# Minibinder design against a bacterial Rrf2 family transcriptional regulator

Target sequence: MYLYGKTASNAIAIMSYLAERPDELVGSSEIAAARRISRALTAKLLTQLSAAGYVRGQPGPGGGYMLAKDASEINLLSIVALFEQTEGPSLCPFGQGWCGIEEPCPLHDTLLSLQERSAEFLENTRFSVFRPEPAGAVDGAEEDSDPGELSG

Starting binder sequence: SALEEALRMAQRAYDVLRWDGPNEDDEEFAMEVAEMLAEENGLSDEEKEELKRRIRAYIKRKKAQ

In silico complex, binder last:
């Protein structure tokens, strides 16, 4: 099993860019440039993400795109599942199709563990990990409250 | 048909692209999307030109609203 293919990867890249800017409406050309995705593919993916309820927009001057839900409500699995089959029938290299249909292959426990860890990663990783620190968090400390605690 | 599928996606993509705001870039961008969709759907040269004509007409109607 692989975590996700190219399409899902591009969709995650788009979603992460928006998650980094939760208070902004962002244009599609900016997203395309920042994530090095073609303009046409970016538009197609934004359209699909919007139809699935993950992206919304606002027309007019100052318009653009943003996440339709709080970034903490969207996990990677949700986006991957939109573009990929969640899991192939088997990771077994021995070609018996579905592992466990007749007997588990010798690699069964190890492959199952990897699959479970991959699933946990996708389920538990939310787009809020891309959320920036509040503006000026680190630099703000420099502005006024010079870091006396850091004199080292 | 392949043409109709490409047209539906192109129209939806344009509707979403309107969220970028008004500018001449929107129509050029929509044509880039149409060309990509024509290739993805294996459209003939005639079908590609028809797709572009229909998308331009769609854009014109949307801008008049």
């Amino acid at each position: 099993m692989y975590l996700y293919g190219k399409t899902a990867s591009n969709a995650i890249a788009i979603m992460s860019y928006l998650a980094e800017r939760p208070d902004e409406l962002v244009g599609s050309s900016e997203i395309a440039a920042a994530r090095r995705i073609s303009r046409a593919l970016t538009a197609k993916l934004l359209t699909q993400l919007s139809a699935a309820g993950y992206v919304r927009g606002q027309p007019g001057p100052g318009g653009g795109y943003m996440l339709a839900k709080d970034a903490s409500e969207i996990n990677l699995l949700s986006i991957v599942a939109l573009f990929e089959q969640t899991e192939g029938p088997s990771l077994c290299p021995f070609g018996q199709g579905w592992c466990g249909i007749e007997e588990p292959c010798p690699l069964h426990d190890t492959l199952l563990s990897l699959q479970e860890r991959s699933a946990e990663f996708l389920e538990n990783t939310r787009f809020s990990v891309f959320r920036p620190e509040p503006a000026g968090a680190v630099d703000g400390a420099e502005e006024d409250s010079d870091p006396g605690e850091l004199s080292g | 048909s392949a043409l109709e599928e490409a047209l539906r996606m192109a129209q939806r993509a344009y509707d979403v692209l309107r969220w970028d705001g008004p500018n001449e870039d929107d129509e050029e961008f929509a044509m880039e999307v149409a060309e990509m969709l024509a290739e993805e759907n294996g459209l003939s040269d005639e079908e590609k030109e028809e797709l572009k004509r229909r998308i331009r007409a769609y854009i014109k109607r949307k801008k008049a609203q």

All structures here are computer models, and every effect on binding is predicted from them rather than measured.

## Round 1: D20L + V33W + E40Q

The binder's D20, on helix 1, hydrogen-bonds to target S28. On binder helix 2, V33 rests against target A40, and E40 forms a salt bridge with target K44.

Replacing all three is expected to hurt badly, so the starting design stays. The variant cannot be placed reliably on the target. Lost polar bonds or crowding by tryptophan could be responsible.

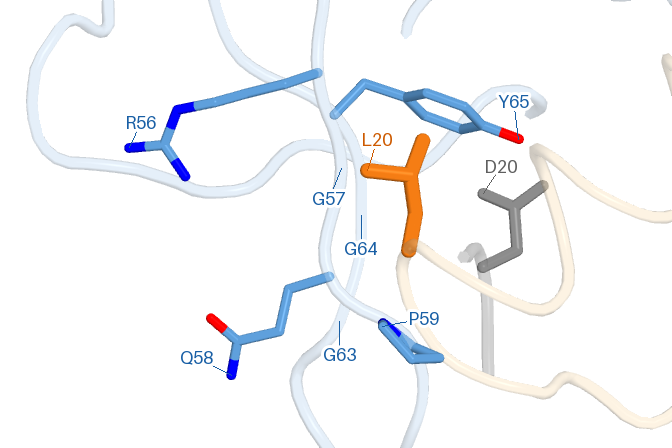
D20L overlaid near target Q58, P59 and Y65, with the old side chain gray, the new one orange and target residues blue. Each close-up shows one of several predicted models, with close polar atoms joined by dashes; the text counts only contacts that most of the models share.

## Round 2: R12N + W19Q + D20V

These edits all fall on helix 1. R12 grazes target T47 and A51, W19 spreads over a target patch including Q58, P59 and Y65, and D20 bonds to target S28.

This set is also expected to hurt greatly and is dropped. No dependable binding pose emerges. Valine cannot make aspartate's side-chain hydrogen bonds, and glutamine offers little nonpolar surface, so either may contribute.

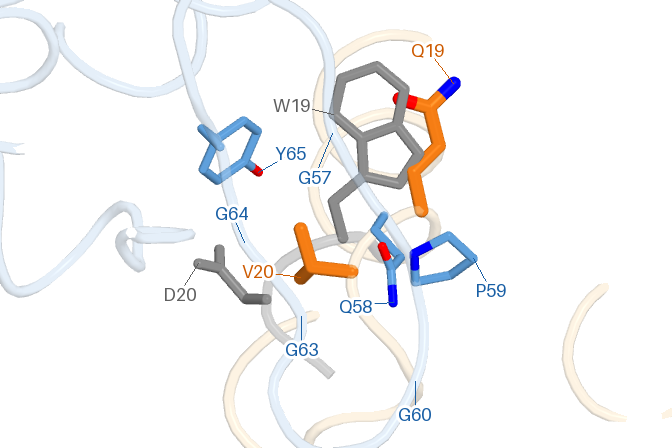
W19Q + D20V overlaid beside target Q58, P59, G64 and Y65.

## Round 3: W19M

Here W19 changes alone. Its large ring touches target S50, R56 through P59, and Y65, while its backbone bonds to that of target G64.

The edit is expected to help greatly, giving a new best design so far. M19 covers a smaller target patch of Q58, P59, G64 and Y65. Along helix 1, R12 now packs against target T47, and A13 and V16 against target A43, although V16 gives up its target T47 contact and Y65 hydrogen bond. A slimmer, flexible side chain that is still nonpolar probably lets the whole helix settle better.

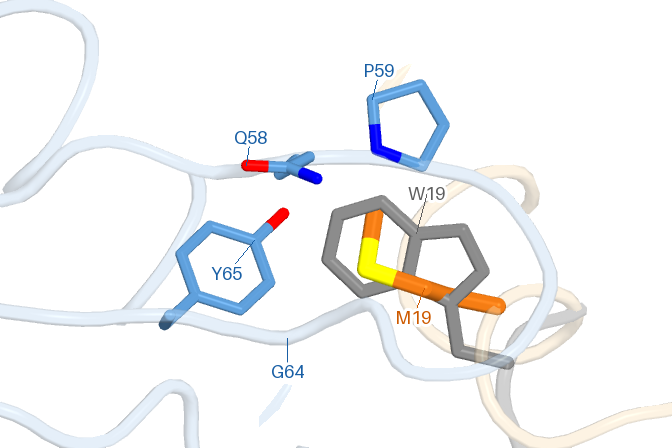
W19M overlaid against target Q58, P59, G64 and Y65.

## Round 4: L17F + E40K

L17, on helix 1, lies against target R39 and A43. On helix 2, E40 pairs with target K44.

The pair is expected to hurt severely and is not kept. With no trustworthy pose, the causes are inferred: lysine would face another positive charge, and phenylalanine may be too bulky for leucine's place.

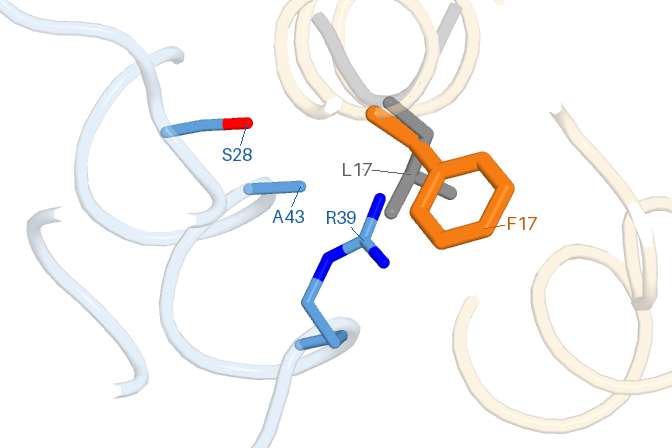
L17F overlaid near target S28, R39 and A43.

## Round 5: M9F + A13V + L17M

These positions line one face of helix 1. M9 contacts target T47 and Q48, A13 meets target A43, and L17 touches target R39 and A43.

Together the edits are expected to hurt a great deal, and none carries forward. The binder's placement becomes uncertain. Extra bulk at positions 9 and 13 may hold the helix away from the target.

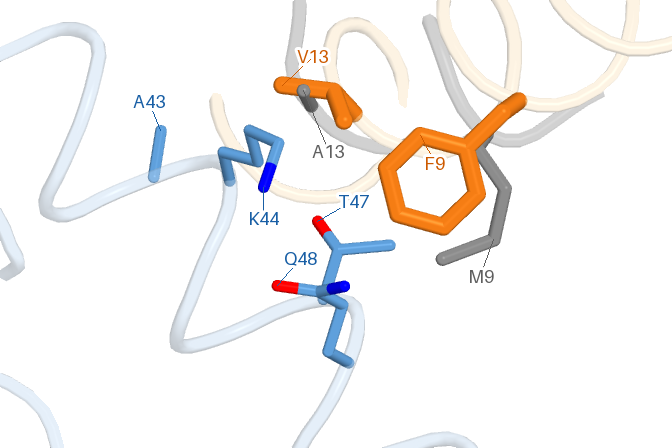
A13V + M9F beside target A43, K44, T47 and Q48.

## Round 6: N23R + F29T

N23, in the loop after helix 1, only brushes target R39. F29, on helix 2, lies over target R39 and A40.

This pair is expected to help, and it joins W19M in the best design so far. T29 keeps both contacts and adds a hydrogen bond to target R39. Binder D25 gains a salt bridge to that arginine, and E40 gains a hydrogen bond to target Q48. R23 sits against target R39 despite their like charges. A richer polar network plausibly outweighs that repulsion, though neither edit is tested alone.

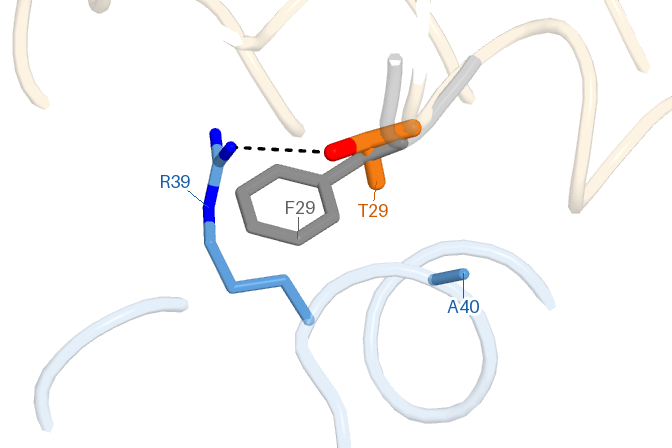
F29T next to target R39 and A40.

## Round 7: M19S + V33Y

Binder M19 covers target Q58, P59, G64 and Y65, while V33 fits against target A40 and K44.

The changes are expected to hurt sharply and are discarded. Modelling finds no convincing pose. Serine is probably too short to replace methionine's packing, and tyrosine may overfill valine's space.

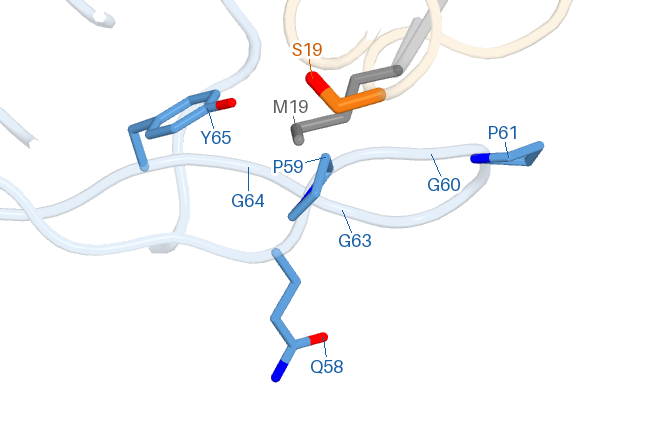
M19S near target Q58, P59, G64 and Y65.

## Round 8: P22G + E24D + R54E

P22 and E24 sit in the binder's loop, and R54 is on helix 3. None touches the target consistently.

Predicted binding is about the same, and the edits are not adopted. The replacements also make no lasting contact, which likely explains the indifference.

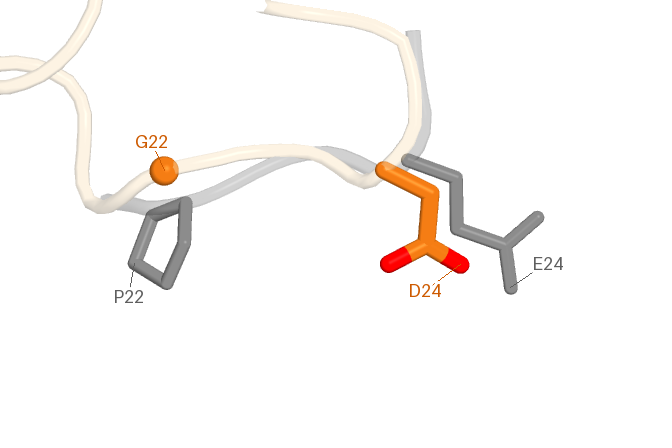
P22G + E24D, with no target residue close enough to draw.

## Round 9: L17Y + T29E

Both binder positions touch target R39. L17 also meets target A43, while T29 hydrogen-bonds to the arginine and contacts target A40.

Binding is expected to be badly hurt, so the pair is dropped. No reliable pose is found. Glutamate might seem a good partner for arginine, but it may fit poorly here, or tyrosine's ring may crowd the site, as suspected for L17F.

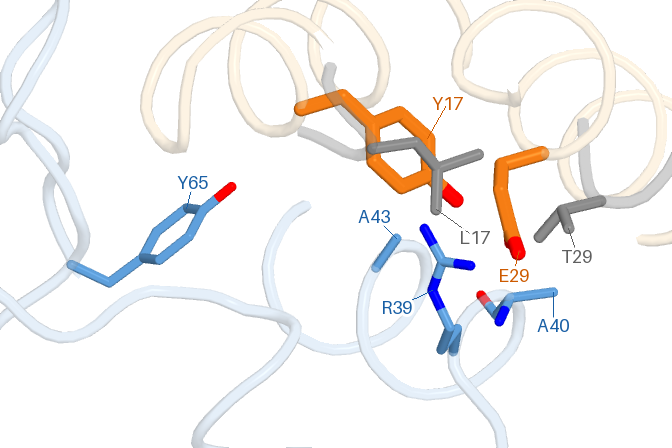
L17Y + T29E among target R39, A40, A43 and Y65.

## Round 10: M9N + V16I + R23D

On helix 1, M9 touches target T47, Q48 and A51, and V16 touches target A43 and Y65. The loop's R23 lies against target R39.

The combination is expected to hurt heavily and is set aside. I16 adds contacts with target L46 and T47, but N9 retains only T47. D23 hardly reaches target R39, and binder D25 loses its salt bridge there. These losses may outweigh the added packing.

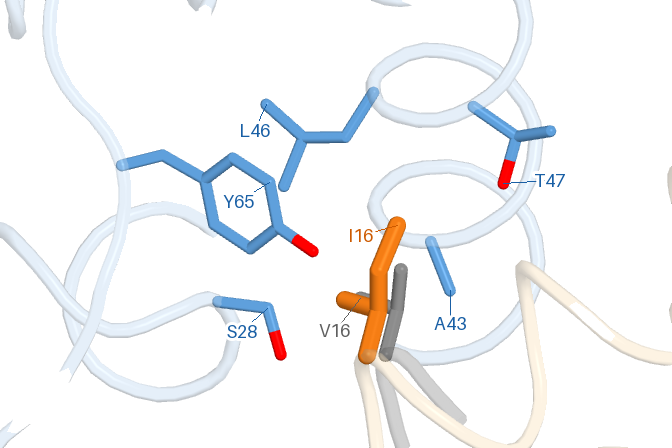
V16I beside target A43, L46, T47 and Y65.

## Round 11: D20H + D26G + E40D

Three binder acids change. D20 bonds to the side chains and backbone of target S28 and S29. On helix 2, D26 pairs with target R39, and E40 engages target K44 and Q48.

This is expected to hurt greatly, and all three original acids stay. The variant has no well-defined pose, perhaps because it disturbs three polar anchors at once. Aspartate preserves the charge at position 40 but shortens its reach.

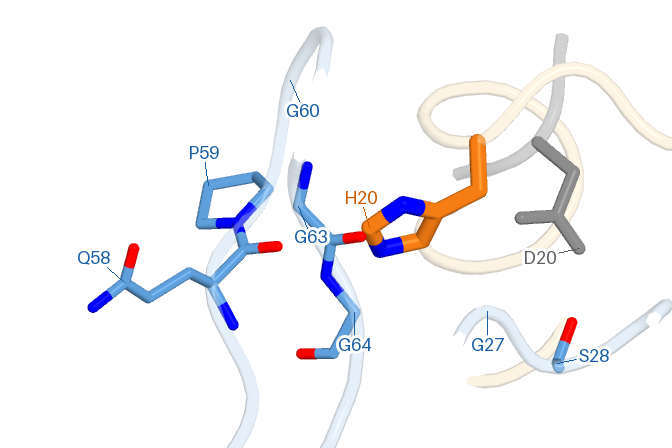
D20H overlaid near target G27, S28 and G64.

## Round 12: M31I

M31 lies on helix 2 and has no persistent contact with the target.

The edit is expected to make little difference and is not retained. I31 likewise stays out of the interface. Binder M19 picks up a contact with target G57, without apparent benefit.

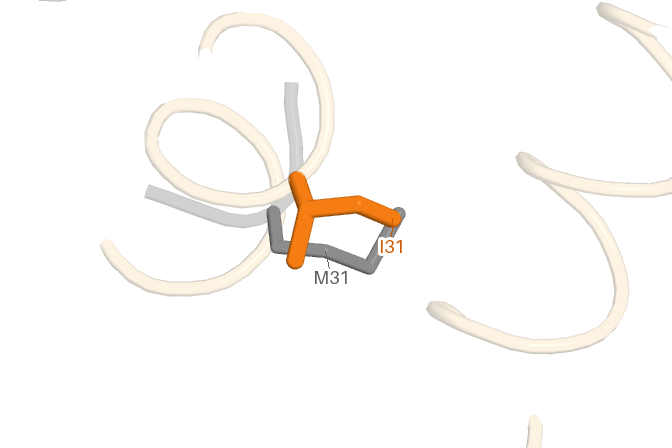
M31I, with no target residue near enough to show.

## Round 13: A13L

A13, on helix 1, sets its methyl group against target A43, and its backbone hydrogen-bonds to target T47.

Leucine alone is expected to hurt severely, so alanine stays. The model cannot settle on a pose. The helices probably approach too closely here to admit a larger side chain.

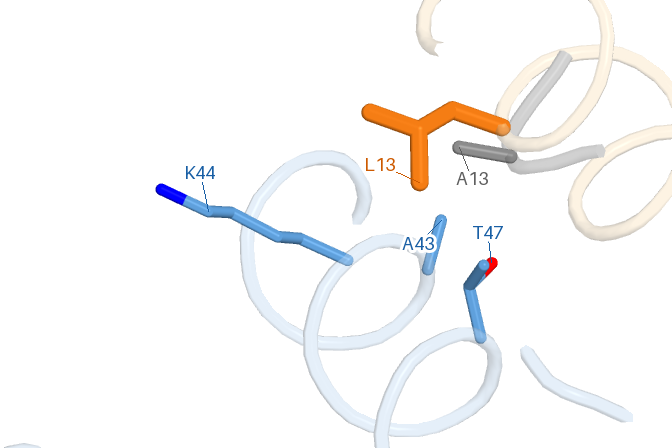
A13L facing target A43, K44 and T47.

## Round 14: E40L

Binder E40 lies along target K44, forms a salt bridge with it and hydrogen-bonds to target Q48.

This single edit is expected to hurt badly and is rejected. No credible pose remains. Leucine could offer packing but neither polar bond. Since glutamine, lysine and aspartate also appear in losing combinations, both negative charge and reach may matter.

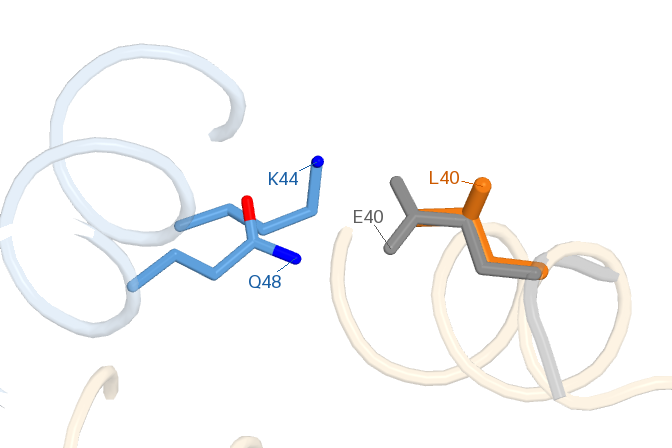
E40L overlaid beside target K44 and Q48.

## Round 15: D20N + R23D

D20 ties helix 1 to target S28 and S29, while binder R23 sits close to the like-charged target R39.

The pair is expected to hurt and is left behind. N20 bonds to the backbone of target G63 instead of the serines. D23 forms a salt bridge with target R39, but binder D25 loses its own, as in round 10. The variant seems merely to trade salt bridges while giving up the serine anchor.

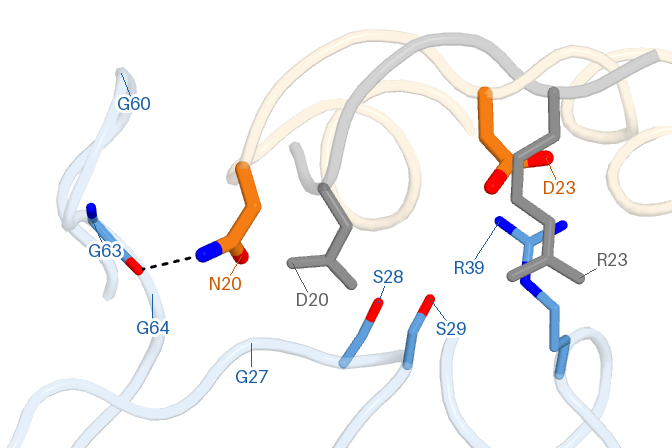
D20N + R23D near target S28, S29, R39 and G63.

## Round 16: V16F + D26H

V16, on helix 1, nestles against target A43 and Y65. D26, on helix 2, pairs its charge with target R39.

These edits are expected to hurt, leaving the best design so far unchanged. F16 touches target G57 and Y65, and H26 scarcely meets target R39. Binder A13 loses its hold on target A43 and T47, and M19 loses target Y65. The ring may displace helix 1, though the missing salt bridge could matter too.

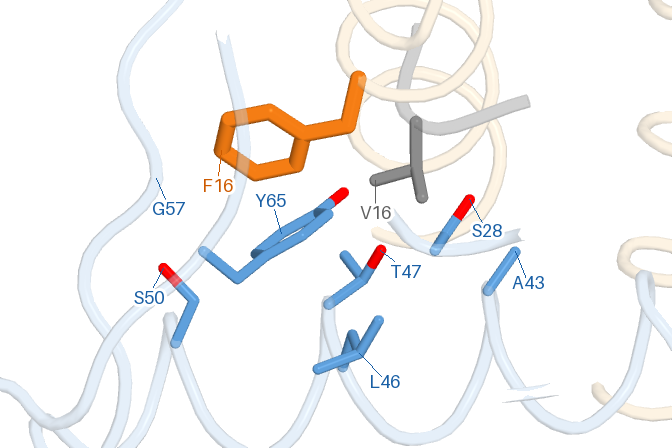
V16F among target A43, L46, G57 and Y65.

## Round 17: A13W

Binder A13, which meets target A43 and bonds through its backbone to target T47, again changes alone.

Tryptophan is expected to hurt greatly and is not kept. It lies against target K44 and T47, while binder M9 loses target T47 and Q48. M19 and R23 gain contacts with target G57 and S29, respectively, suggesting that the binder shifts to accommodate the bulk. This fits the tight spacing inferred from A13L.

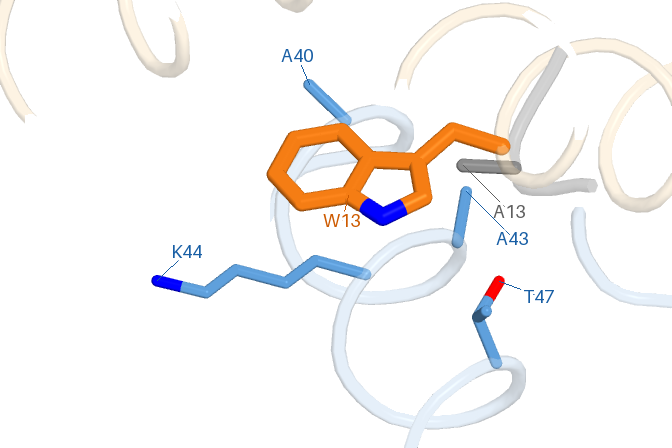
A13W beside target A40, A43, K44 and T47.

## Round 18: M9Q + L17E + M19S

Three nonpolar residues on helix 1 become polar. M9 contacts target T47, Q48 and A51, L17 contacts target R39 and A43, and M19 covers the patch around target P59 and Y65.

The set is expected to hurt substantially and is discarded. E17 gains a salt bridge to target R39 and hydrogen bonds to target S28 and Y65, while S19 bonds to the backbone of target Q58. However, Q9 keeps only target T47, and binder A13 and V16 leave target A43. The new polar bonds apparently cannot make up for the disturbed packing.

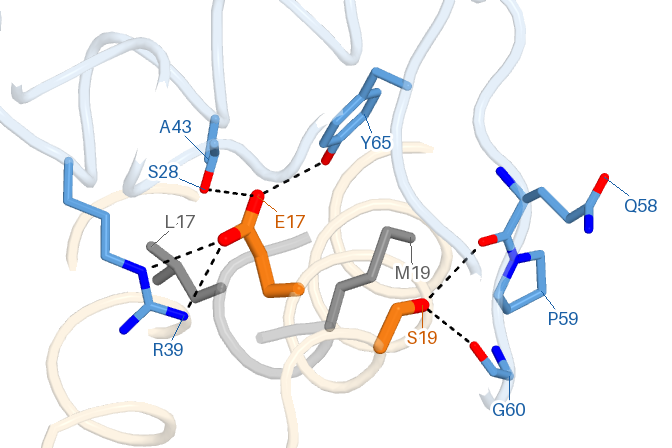
M19S + L17E near target S28, R39, Q58 and Y65.

## Round 19: R12G + P22G + K62R

R12, on helix 1, leans on target T47. Neither the loop's P22 nor K62 on helix 3 makes sustained target contact.

The trio is expected to help and is carried forward. G12 hydrogen-bonds through its backbone to target T47, while G22 and R62 remain outside the interface. Removing the long side chain at position 12 may allow a closer approach. P22G also appears in the neutral round 8, but no variant isolates any of these edits.

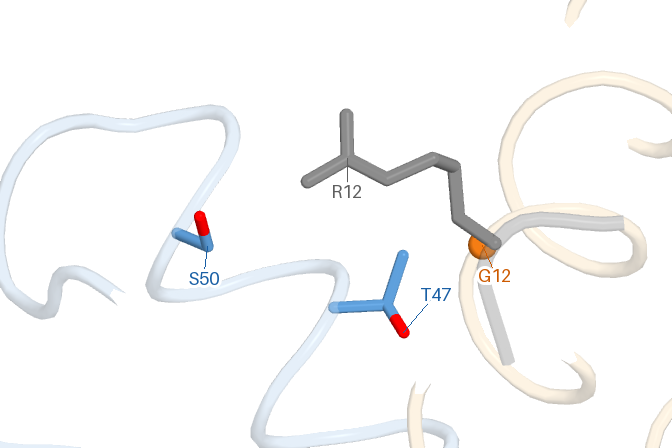
R12G next to target T47 and S50.

## R12G + W19M + P22G + N23R + F29T + K62R together

The best design overall combines rounds 3, 6 and 19. Relative to the start, these edits are expected to help greatly, and the interface is modelled with confidence.

Final binder sequence: SALEEALRMAQGAYDVLRMDGGREDDEETAMEVAEMLAEENGLSDEEKEELKRRIRAYIKRRKAQ

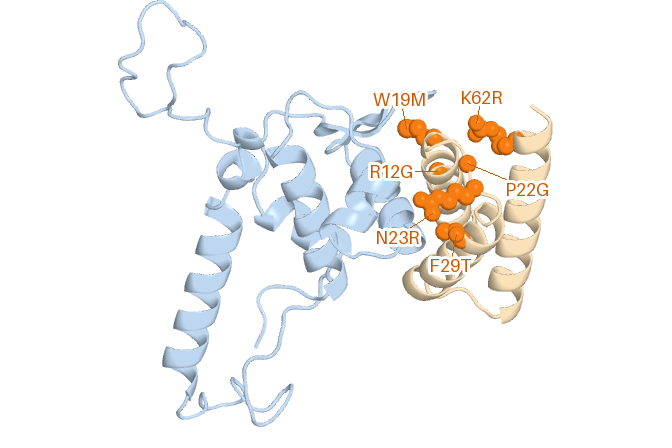
The final complex, with the target pale blue, the binder pale orange and side chains that differ from the start as orange spheres.

The predictions favor a binder whose helix 1 lies close against target A43, T47 and Y65. That means alanine at 13, moderately sized nonpolar residues at 9, 16 and 17, and flexible methionine at 19, with glycine accepted at 12. On helix 2, V33, M36 and L37 supply nonpolar packing around target A40, L41 and K44.

The favored polar anchors are D20 for target S28 and S29, the group of D25, D26 and T29 for target R39, and E40 for target K44 and Q48. Single edits support A13, M19 and E40 most directly, while the other preferences rest on combined edits or modelled contacts.

The predictions argue most clearly against bulk at binder position 13 and against losing glutamate at 40. More tentatively, they disfavor replacing D20, placing aromatic rings at 16, 17 or 33, and making the packing face of helix 1 polar.